The target was a thioesterase domain-containing protein from Paracoccaceae.

Target sequence: MTDFGLPEIQDLKDQVCADWINRLDLKIILAEKTRAKFLWTATAELLRNVHDGEKIVSGQATMAVADTASFMTICGLNGRLRHCVTVDLSTNFMRPLFDGVIELEVTAIAAGRKTVTTRSDFKMQGSDKLAATATGVFMYLD

Starting nanobody, numbered sequentially along its chain: QVQLQESGGGLVQAGGSLRLSCAASGNPKYLDLVGWYRQAPGKEREFVAAIYRSGSAYYADSVKGRFTISRDNAKNTVYLQMNSLKPEDTAVYYCASDNLRYWGQGTQVTVSS

Folding the sequences together gives this model.
């Protein structure tokens, strides 16, 4: 029986995910039975212009992080690498995210034999206001 | 490729303070975010606080307002100032690299009531 803790969950990004996902600077800091917490540092390459020189983190980057962090959380829930595919990922963008450190919490809100549903909540570090939330449905391949 | 060594643990009465140090060396790629974790006997390791090279810090809810993480980039050392200590803070405290592959040996903190 191999141990499957925080280092093994963090390694999943390098082991399974595409090379561009590894540049997202996503770091797991807590894994519990049905939830995990991450710190995500959004860099300048992930920003998009909105108006008059103002830049915010792109929605595509936010969705990519939600998908990746959900996969990592699901593997943590299973105590092992367990391959799954994304069936659905629905994201609400309520407030802008900016470059800097973003707090992300992922919760497995329903876990069945074949599928898992996650909720991903994003907020800028230091803010108590949710900036984005995503609901994902994932299907195991085994 | 990264070495981490904790110090500053000990026995302290409830309400007291301790300051932990984490001396770090090695590949700076893995030392941008340095974290403190703790593990009490029979419990899972839990996150305490982390700090980026920039000085940005993040804390677990259980320690907010009582613990302060800081770093001295010139000395390559991360500090955890622990105030208003409670018996439930008793644990072995570890510092960790941001890839979570390199950990120190741990330093024991015991808070007596």
């Amino acid at each position: 029986m191999t141990d499957f803790g925080l280092p093994e969950i963090q390694d999943l990004k390098d082991q399974v995910c595409a090379d561009w996902i590894n540049r997202l600077d996503l770091k797991i800091i807590l894994a519990e039975k049905t939830r995990a917490k991450f710190l995500w540092t959004a860099t300048a390459e992930l920003l998009r212009n909105v108006h008059d020189g103002e830049k915010i983190v792109s929605g595509q980057a936010t969705m990519a992080v939600a998908d990746t962090a959900s996969f990592m959380t699901i593997c943590g829930l299973n105590g092992r690498l367990r391959h799954c595919v994304t069936v659905d990922l629905s994201t609400n963008f309520m407030r802008p995210l900016f470059d800097g450190v973003i707090e992300l919490e992922v919760t497995a809100i329903a876990a069945g034999r074949k599928t898992v549903t996650t909720r991903s909540d994003f907020k800028m570090q230091g803010s108590d206001k949710l900036a984005a939330t995503a609901t994902g449905v994932f299907m195991y391949l085994d | 490729q990264v070495q981490l060594q904790e110090s500053g643990g000990g026995l302290v009465q409830a309400g007291g303070s301790l300051r932990l140090s984490c001396a770090a060396s090695g590949n700076p790629k893995y030392l941008d975010l340095v974290g403190w974790y703790r593990q009490a006997p029979g419990k899972e390791r839990e996150f305490v606080a982390a700090i980026y090279r920039s000085g940005s810090a993040y804390y677990a809810d259980s320690v907010k307002g009582r613990f302060t993480i800081s770093r001295d980039n010139a000395k390559n050392t991360v500090y955890l100032q622990m105030n208003s200590l409670k018996p439930e803070d008793t644990a072995v405290y570890y510092c960790a690299s941001d890839n979570l592959r390199y950990w120190g040996q741990g330093t024991q903190v015991t808070v007596s009531s």

All structures and binding effects described here were computed, and none were measured.

## Mutant 1: positions 28 and 98

The nanobody received p.Pro28Lys in CDR1 and p.Asp98Asn in CDR3. Pro28 had no lasting target contact, while Asp98 lay against target Lys27. The pair was predicted to weaken binding greatly, so the starting sequence remained the working design. No reliable bound arrangement emerged. Losing a negative charge beside the lysine, or a proline that stiffened CDR1, could have been responsible.

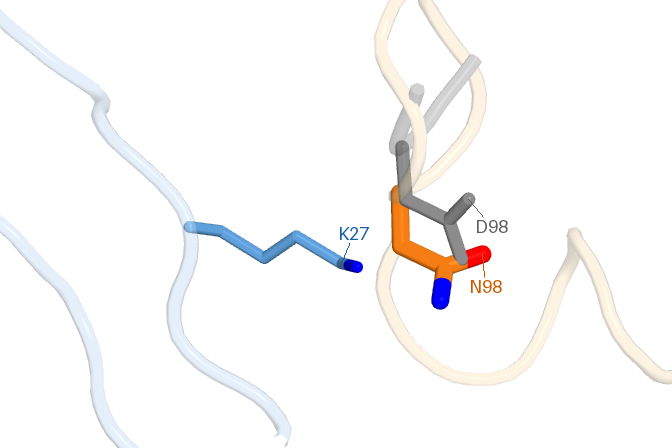
Binder p.Asp98Asn beside target Lys27, with the old side chain gray, the new one orange and the target blue. Each close-up shows one of several predicted models, with close polar atoms joined by dashes; a bond that most other predictions lack is treated as absent in the text.

## Mutant 2: positions 99 and 101

Both p.Asn99Val and p.Arg101Lys fell in CDR3, where Asn99 grazed target Gln10 and Arg101 formed a salt bridge with target Asp11. Binding was predicted to weaken sharply, and neither was kept. The mutant could not be placed with confidence. Because lysine preserves the charge, a loop distorted by the branched valine was one plausible cause.

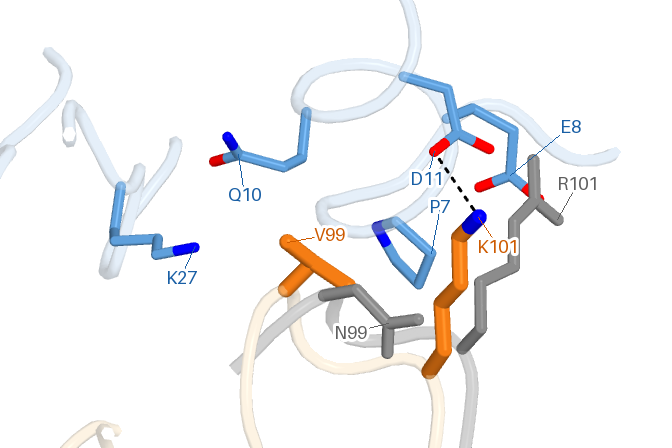
Binder p.Asn99Val and p.Arg101Lys near target Gln10, Asp11 and Lys27.

## Mutant 3: positions 52 and 57

In CDR2, p.Tyr52Arg accompanied p.Ala57Gly. Tyr52 rested on target Leu39 and Val101 and hydrogen-bonded to Thr41, while Ala57 made a backbone hydrogen bond to target Gln125. This mutant was predicted to weaken binding severely and was dropped. Its position on the target was uncertain. Arginine may have suited the nonpolar patch poorly, and glycine may have loosened the loop.

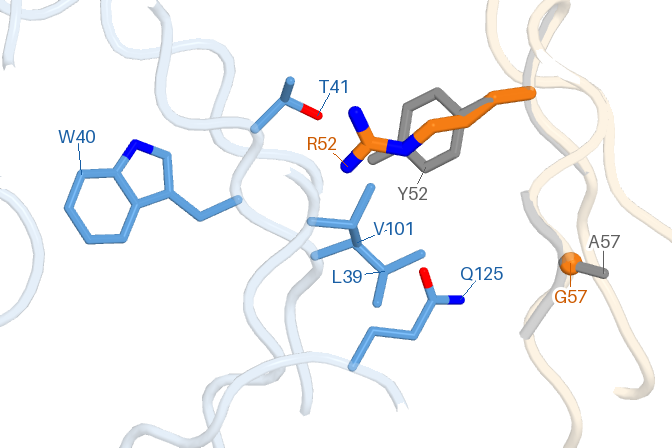
Binder p.Tyr52Arg and p.Ala57Gly, overlaid on the earlier pose, with target Leu39, Thr41, Val101 and Gln125.

## Mutant 4: positions 52 and 58

Two tyrosines changed in p.Tyr52Lys and p.Tyr58Ser. The first covered target Leu39 and Val101, and the second target Ile29, Leu39 and Glu103. A large weakening of binding was predicted, so both tyrosines stayed. No trustworthy complex formed, perhaps because both rings around the target's hydrophobic Leu39 were gone.

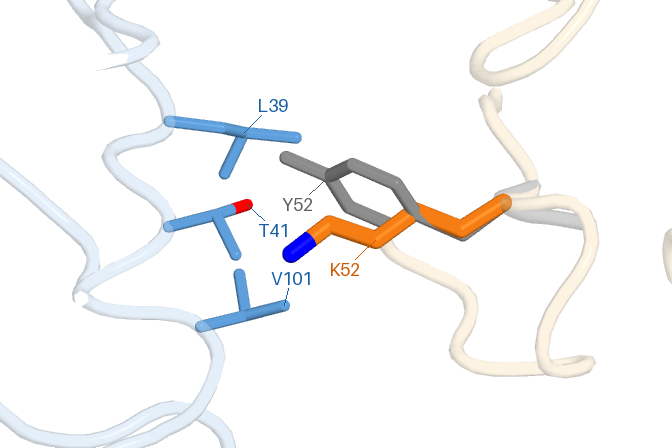
Binder p.Tyr52Lys, overlaid on the earlier pose, with target Leu39, Thr41 and Val101.

## Mutant 5: positions 52 and 100

This mutant combined p.Tyr52Glu, at the ring covering target Leu39 and Val101, with p.Leu100Glu, where leucine met Leu6 and Pro7 on a target helix. The substitutions were predicted to weaken binding greatly and were discarded. New contacts could not be assigned, but burying carboxylates against two nonpolar patches would probably be costly.

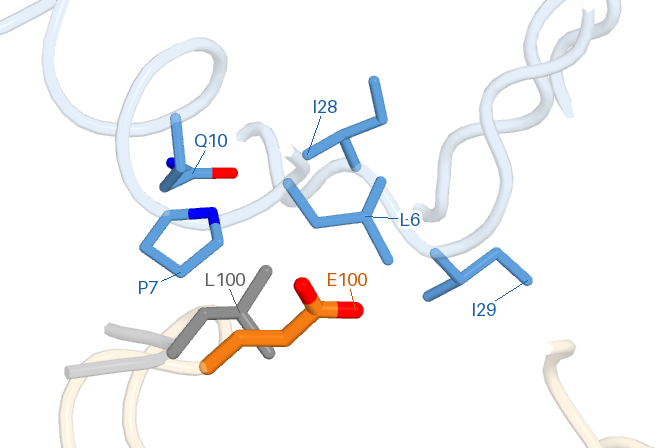
Binder p.Leu100Glu, overlaid on the earlier pose, with target Leu6, Pro7 and Gln10.

## Mutant 6: positions 33 and 58

Next came p.Leu33Tyr and p.Tyr58Asp. Leu33 in CDR1 touched target Lys27 and Leu39, and Tyr58 lay across target Ile29, Leu39 and Glu103. Binding was predicted to weaken markedly, leaving the working design unchanged. The mutant found no dependable placement. Aspartate may have been repelled by target Glu103, or the larger residue at 33 may have crowded the interface.

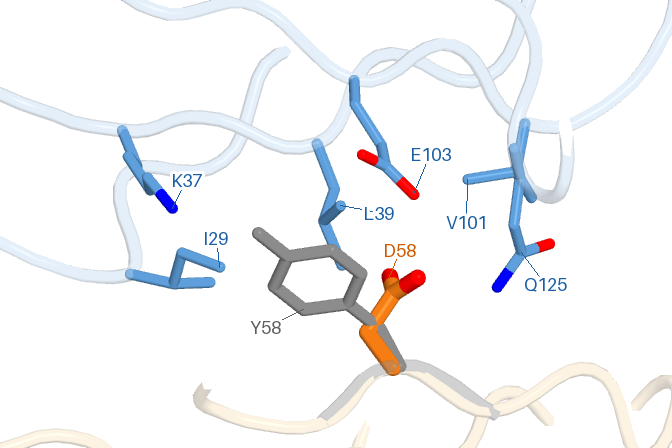
Binder p.Tyr58Asp, overlaid on the earlier pose, with target Ile29, Leu39 and Glu103.

## Mutant 7: positions 33 and 98

The substitutions p.Leu33Asp and p.Asp98Met changed two neighbors of target Lys27, of which Leu33 also touched target Leu39. Together they were predicted to strengthen binding greatly, and both entered the working design.

Asp33 formed a salt bridge with target Lys27 despite sitting near the like-charged Asp25, and Met98 lay against the same lysine. A plausible reading is that the lysine now had an acid for its charged tip and a nonpolar partner for its stem, though neither substitution was tested alone. Elsewhere, binder Asp32 no longer sat close to target Asp25, and binder Tyr58 reached target Gln125. Binder Tyr52 traded its hydrogen bond to target Thr41 for packing, while framework Tyr37 lost contact with target Leu6.

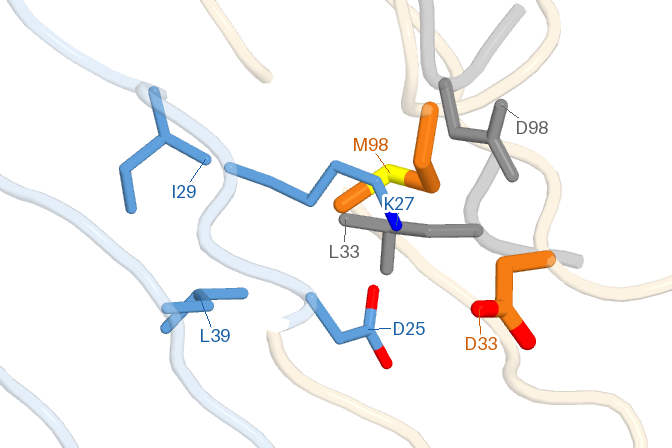
Binder p.Leu33Asp and p.Asp98Met with target Asp25, Lys27, Ile29 and Leu39.

## Mutant 8: positions 34 and 98

Here p.Val34Ile altered a CDR1 residue without persistent target contact, and p.Met98Asp reversed the methionine beside target Lys27. The combination was predicted to weaken binding sharply and was not retained. No convincing complex resulted. With binder Asp32 and Asp33 present, another acid may have concentrated too much negative charge, although isoleucine could also have disturbed the nanobody's own packing.

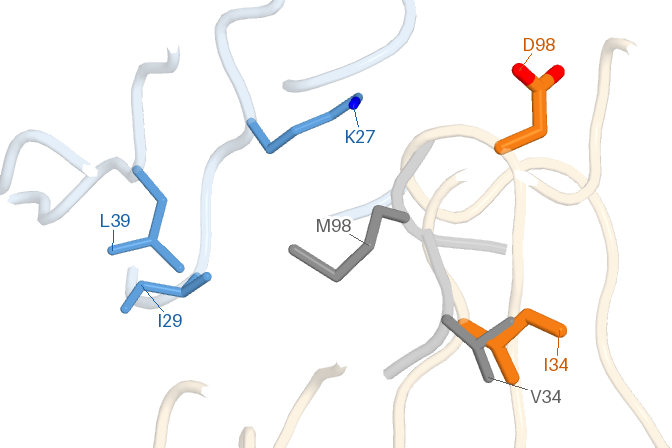
Binder p.Val34Ile and p.Met98Asp, overlaid on the earlier pose, with target Lys27, Ile29 and Leu39.

## Mutant 9: positions 99 and 101

CDR3 received p.Asn99His and p.Arg101Asn. Asn99 brushed target Gln10 and Lys27, and Arg101 now paired with both Asp11 and Asp14 of the target helix. Much weaker binding was predicted, and the working design stood. The bound arrangement was unresolved, but a neutral asparagine could not replace those salt bridges, which probably contributed.

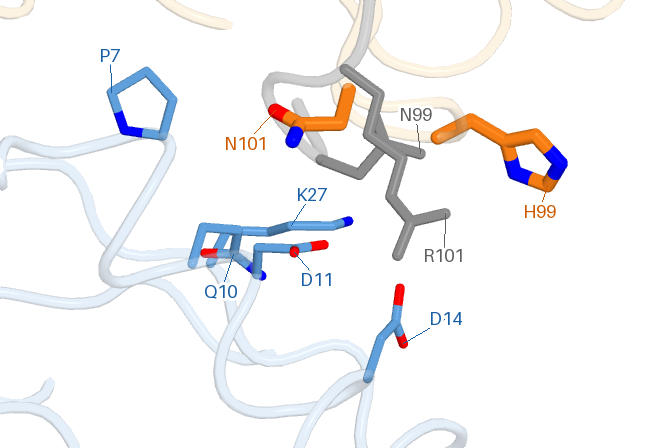
Binder p.Asn99His and p.Arg101Asn, overlaid on the earlier pose, with target Gln10, Asp11 and Asp14.

## Mutant 10: positions 58 and 99

Larger side chains came with p.Tyr58Trp and p.Asn99Phe. Tyr58 contacted target Ile29, Leu39, Glu103 and Gln125, whereas Asn99 only skimmed target Gln10 and Lys27. The pair was predicted to weaken binding severely and was set aside. No reliable placement was found, and either ring may have been too bulky for its site.

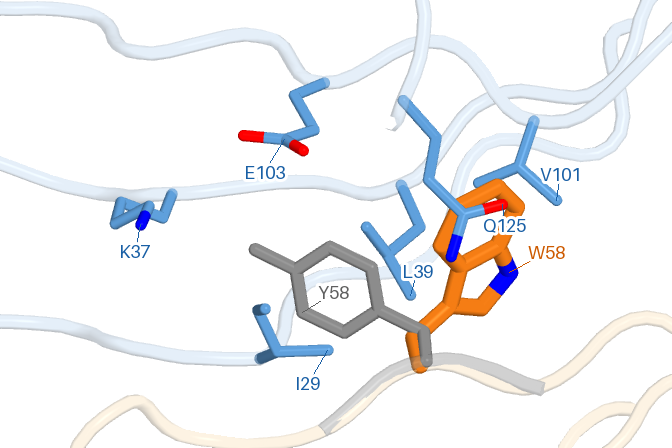
Binder p.Tyr58Trp, overlaid on the earlier pose, with target Ile29, Leu39, Glu103 and Gln125.

## Mutant 11: positions 52 and 57

CDR2 took p.Tyr52Trp and p.Ala57Glu. At this stage Tyr52 rested on target Thr41 and Val101, and Ala57 held its backbone hydrogen bond to target Gln125. Binding was predicted to strengthen, and both substitutions were carried forward.

Trp52 spanned target Leu39, Thr41 and Val101, suggesting that the broader ring covered this patch more fully. Glu57 kept the backbone bond and added no contact that would explain a contribution of its own. Binder Tyr58 gained a hydrogen bond to target Glu103 and lost contact with target Ile29.

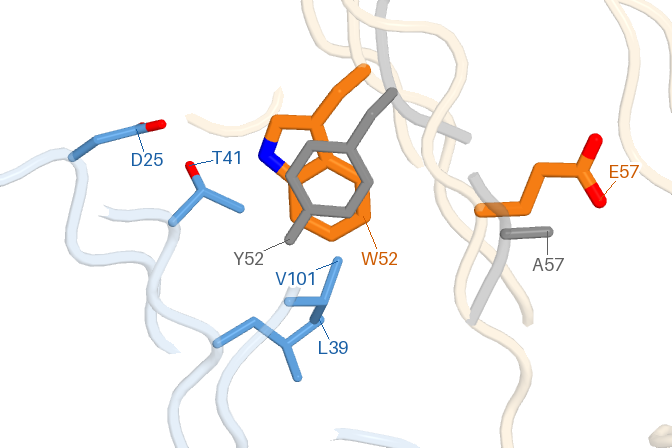
Binder p.Tyr52Trp and p.Ala57Glu with target Asp25, Leu39, Thr41 and Val101.

## Mutant 12: positions 33 and 52

This mutant paired p.Asp33Glu with p.Trp52Leu. In the working design's model, Asp33 sat near target Asp25 without a salt bridge, and Trp52 covered target Leu39, Thr41 and Val101. The changes were predicted to weaken binding greatly and were rejected.

Glu33 bridged to target Lys27 but remained near Asp25, and Leu52 reached only target Val101. Binder Tyr58 regained target Ile29 while losing its hydrogen bond to Glu103. Reduced coverage at 52 seemed the likelier cause, and the added salt bridge did not rescue the mutant.

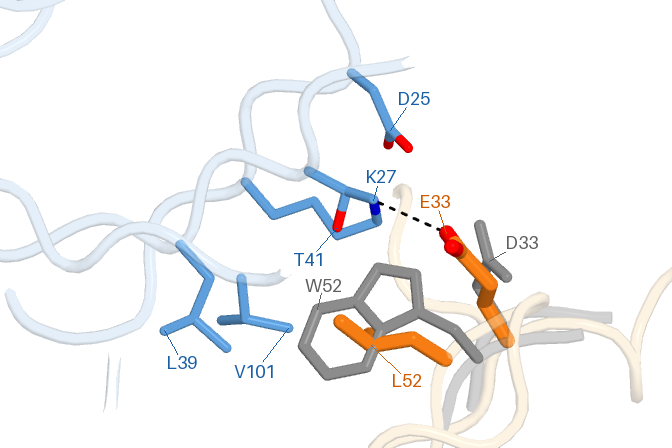
Binder p.Asp33Glu and p.Trp52Leu with target Asp25, Lys27, Leu39, Thr41 and Val101.

## Mutant 13: positions 56 and 58

The CDR2 substitutions were p.Ser56Asn and p.Tyr58Arg. Ser56 lightly touched target Val101, while Tyr58 hydrogen-bonded to target Lys37 and Glu103 and also lay against Leu39 and Gln125. A steep weakening of binding was predicted, so neither was adopted. The complex was poorly defined. Arginine may have been repelled by target Lys37 and probably could not reproduce the tyrosine's fit.

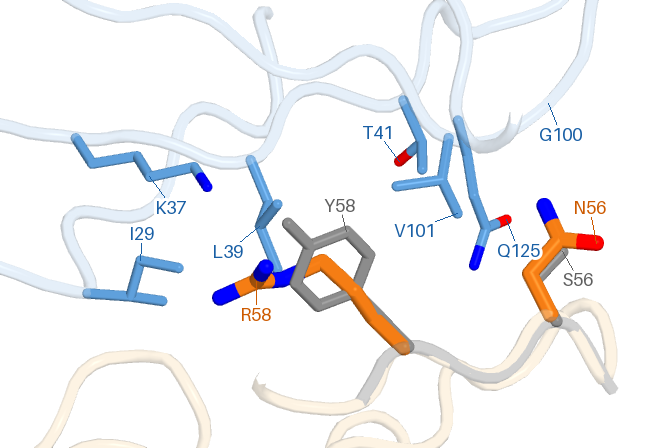
Binder p.Ser56Asn and p.Tyr58Arg, overlaid on the earlier pose, with target Lys37, Leu39 and Val101.

## Mutant 14: positions 58 and 100

In this mutant, p.Tyr58Lys replaced the ring bonded to target Lys37 and Glu103, and p.Leu100Phe replaced the leucine against target Leu6, Pro7 and Gln10. Binding was predicted to weaken greatly, and both original residues stayed. No credible placement emerged. Another loss of Tyr58 was a likely cause, leaving phenylalanine's own effect unknown.

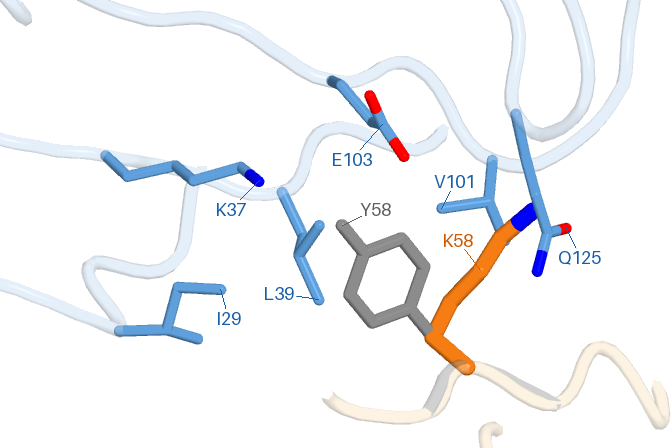
Binder p.Tyr58Lys, overlaid on the earlier pose, with target Lys37, Leu39 and Glu103.

## Mutant 15: positions 52 and 98

Here p.Trp52Leu came with p.Met98Asp, altering the residues that met target Leu39, Thr41 and Val101 and target Lys27, respectively. The mutant was predicted to weaken binding sharply and went no further. Its contacts could not be established. Both substitutions had appeared in other unfavorable pairs, consistent with a need for nonpolar coverage at these sites.

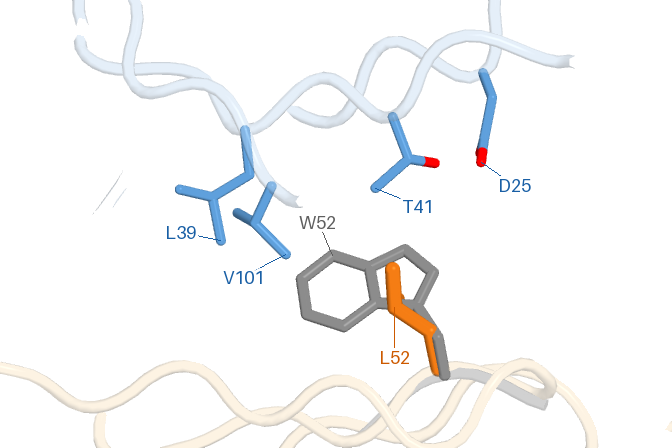
Binder p.Trp52Leu, overlaid on the earlier pose, with target Leu39, Thr41 and Val101.

## Mutant 16: positions 56 and 101

The substitutions p.Ser56Tyr and p.Arg101Lys affected a serine that scarcely reached target Val101 and an arginine paired with target Asp11 and Asp14. They were predicted to strengthen binding, and both joined the working design.

Tyr56 lay against target Thr41 and the target loop of Asp99, Gly100 and Val101, hydrogen-bonding to Asp99 and the Gly100 backbone. Lys101 kept only the bridge to target Asp14. The tyrosine's new contacts offered the likelier explanation, though its effect was not isolated. Lysine's acceptance here also cast more suspicion on the valine in mutant 2.

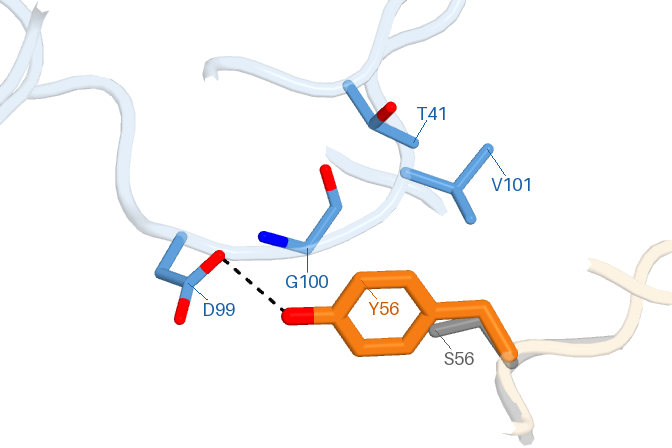
Binder p.Ser56Tyr with target Thr41, Asp99, Gly100 and Val101.

## Mutant 17: positions 99 and 100

Adjacent CDR3 residues changed in p.Asn99Leu and p.Leu100Thr. Asn99 grazed target Gln10 and Lys27, and Leu100 sat against target Leu6 and Pro7. The pair was predicted to weaken binding greatly and was not kept.

Leu99 leaned on target Lys27, but Thr100 only brushed target Gln10. Binder Lys101 lost its salt bridge to target Asp14 and rested against Pro7 and Asp11 instead, while framework Tyr37 regained target Leu6. The new contacts apparently could not make up for the lost leucine and salt bridge on the helix.

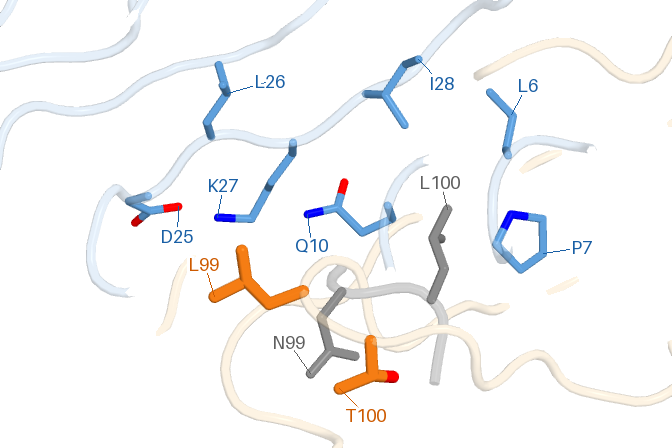
Binder p.Asn99Leu and p.Leu100Thr with target Leu6, Pro7, Gln10 and Lys27.

## The resulting design

Mutant 16 was the best overall, with binding predicted to be much stronger than at the start. It carried p.Leu33Asp, p.Tyr52Trp, p.Ser56Tyr, p.Ala57Glu, p.Asp98Met and p.Arg101Lys.

Final sequence: QVQLQESGGGLVQAGGSLRLSCAASGNPKYLDDVGWYRQAPGKEREFVAAIWRSGYEYYADSVKGRFTISRDNAKNTVYLQMNSLKPEDTAVYYCASMNLKYWGQGTQVTVSS

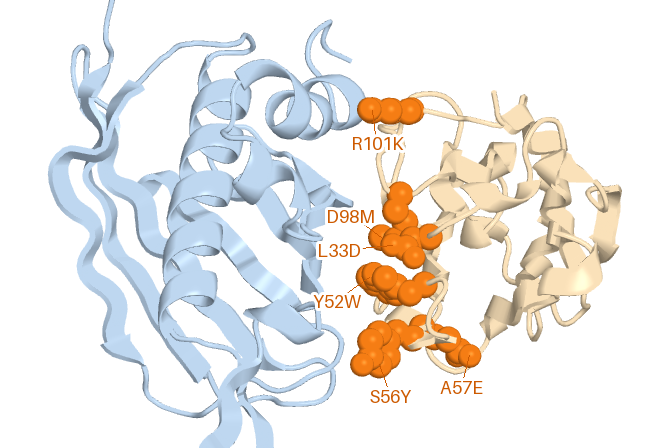
The final complex, with the target pale blue, the binder pale orange and side chains that differ from the start as orange spheres.

## What the predictions favored

On the target's strands and adjoining loop, the predictions favored an aromatic CDR2. This meant tryptophan at binder position 52 over target Leu39, Thr41 and Val101, tyrosine at 56 against target Asp99 and Gly100, and tyrosine at 58 bonded to target Lys37 and Glu103. Around target Lys27, they favored aspartate at binder position 33 together with nonpolar methionine at 98. The target helix was best served by leucine at binder position 100 and a positive side chain at 101. In the final model, framework Phe47 also covered target Ile29, and framework Glu44 hydrogen-bonded to the backbone of target Met1.

The predictions disfavored charged or smaller residues at binder position 52, every tested replacement of Tyr58, Asn99 or Leu100, loss of the charge at 101, and a return to aspartate at 98 once Asp33 was present. Every mutant carried two substitutions, so each of these single-position preferences remained an inference.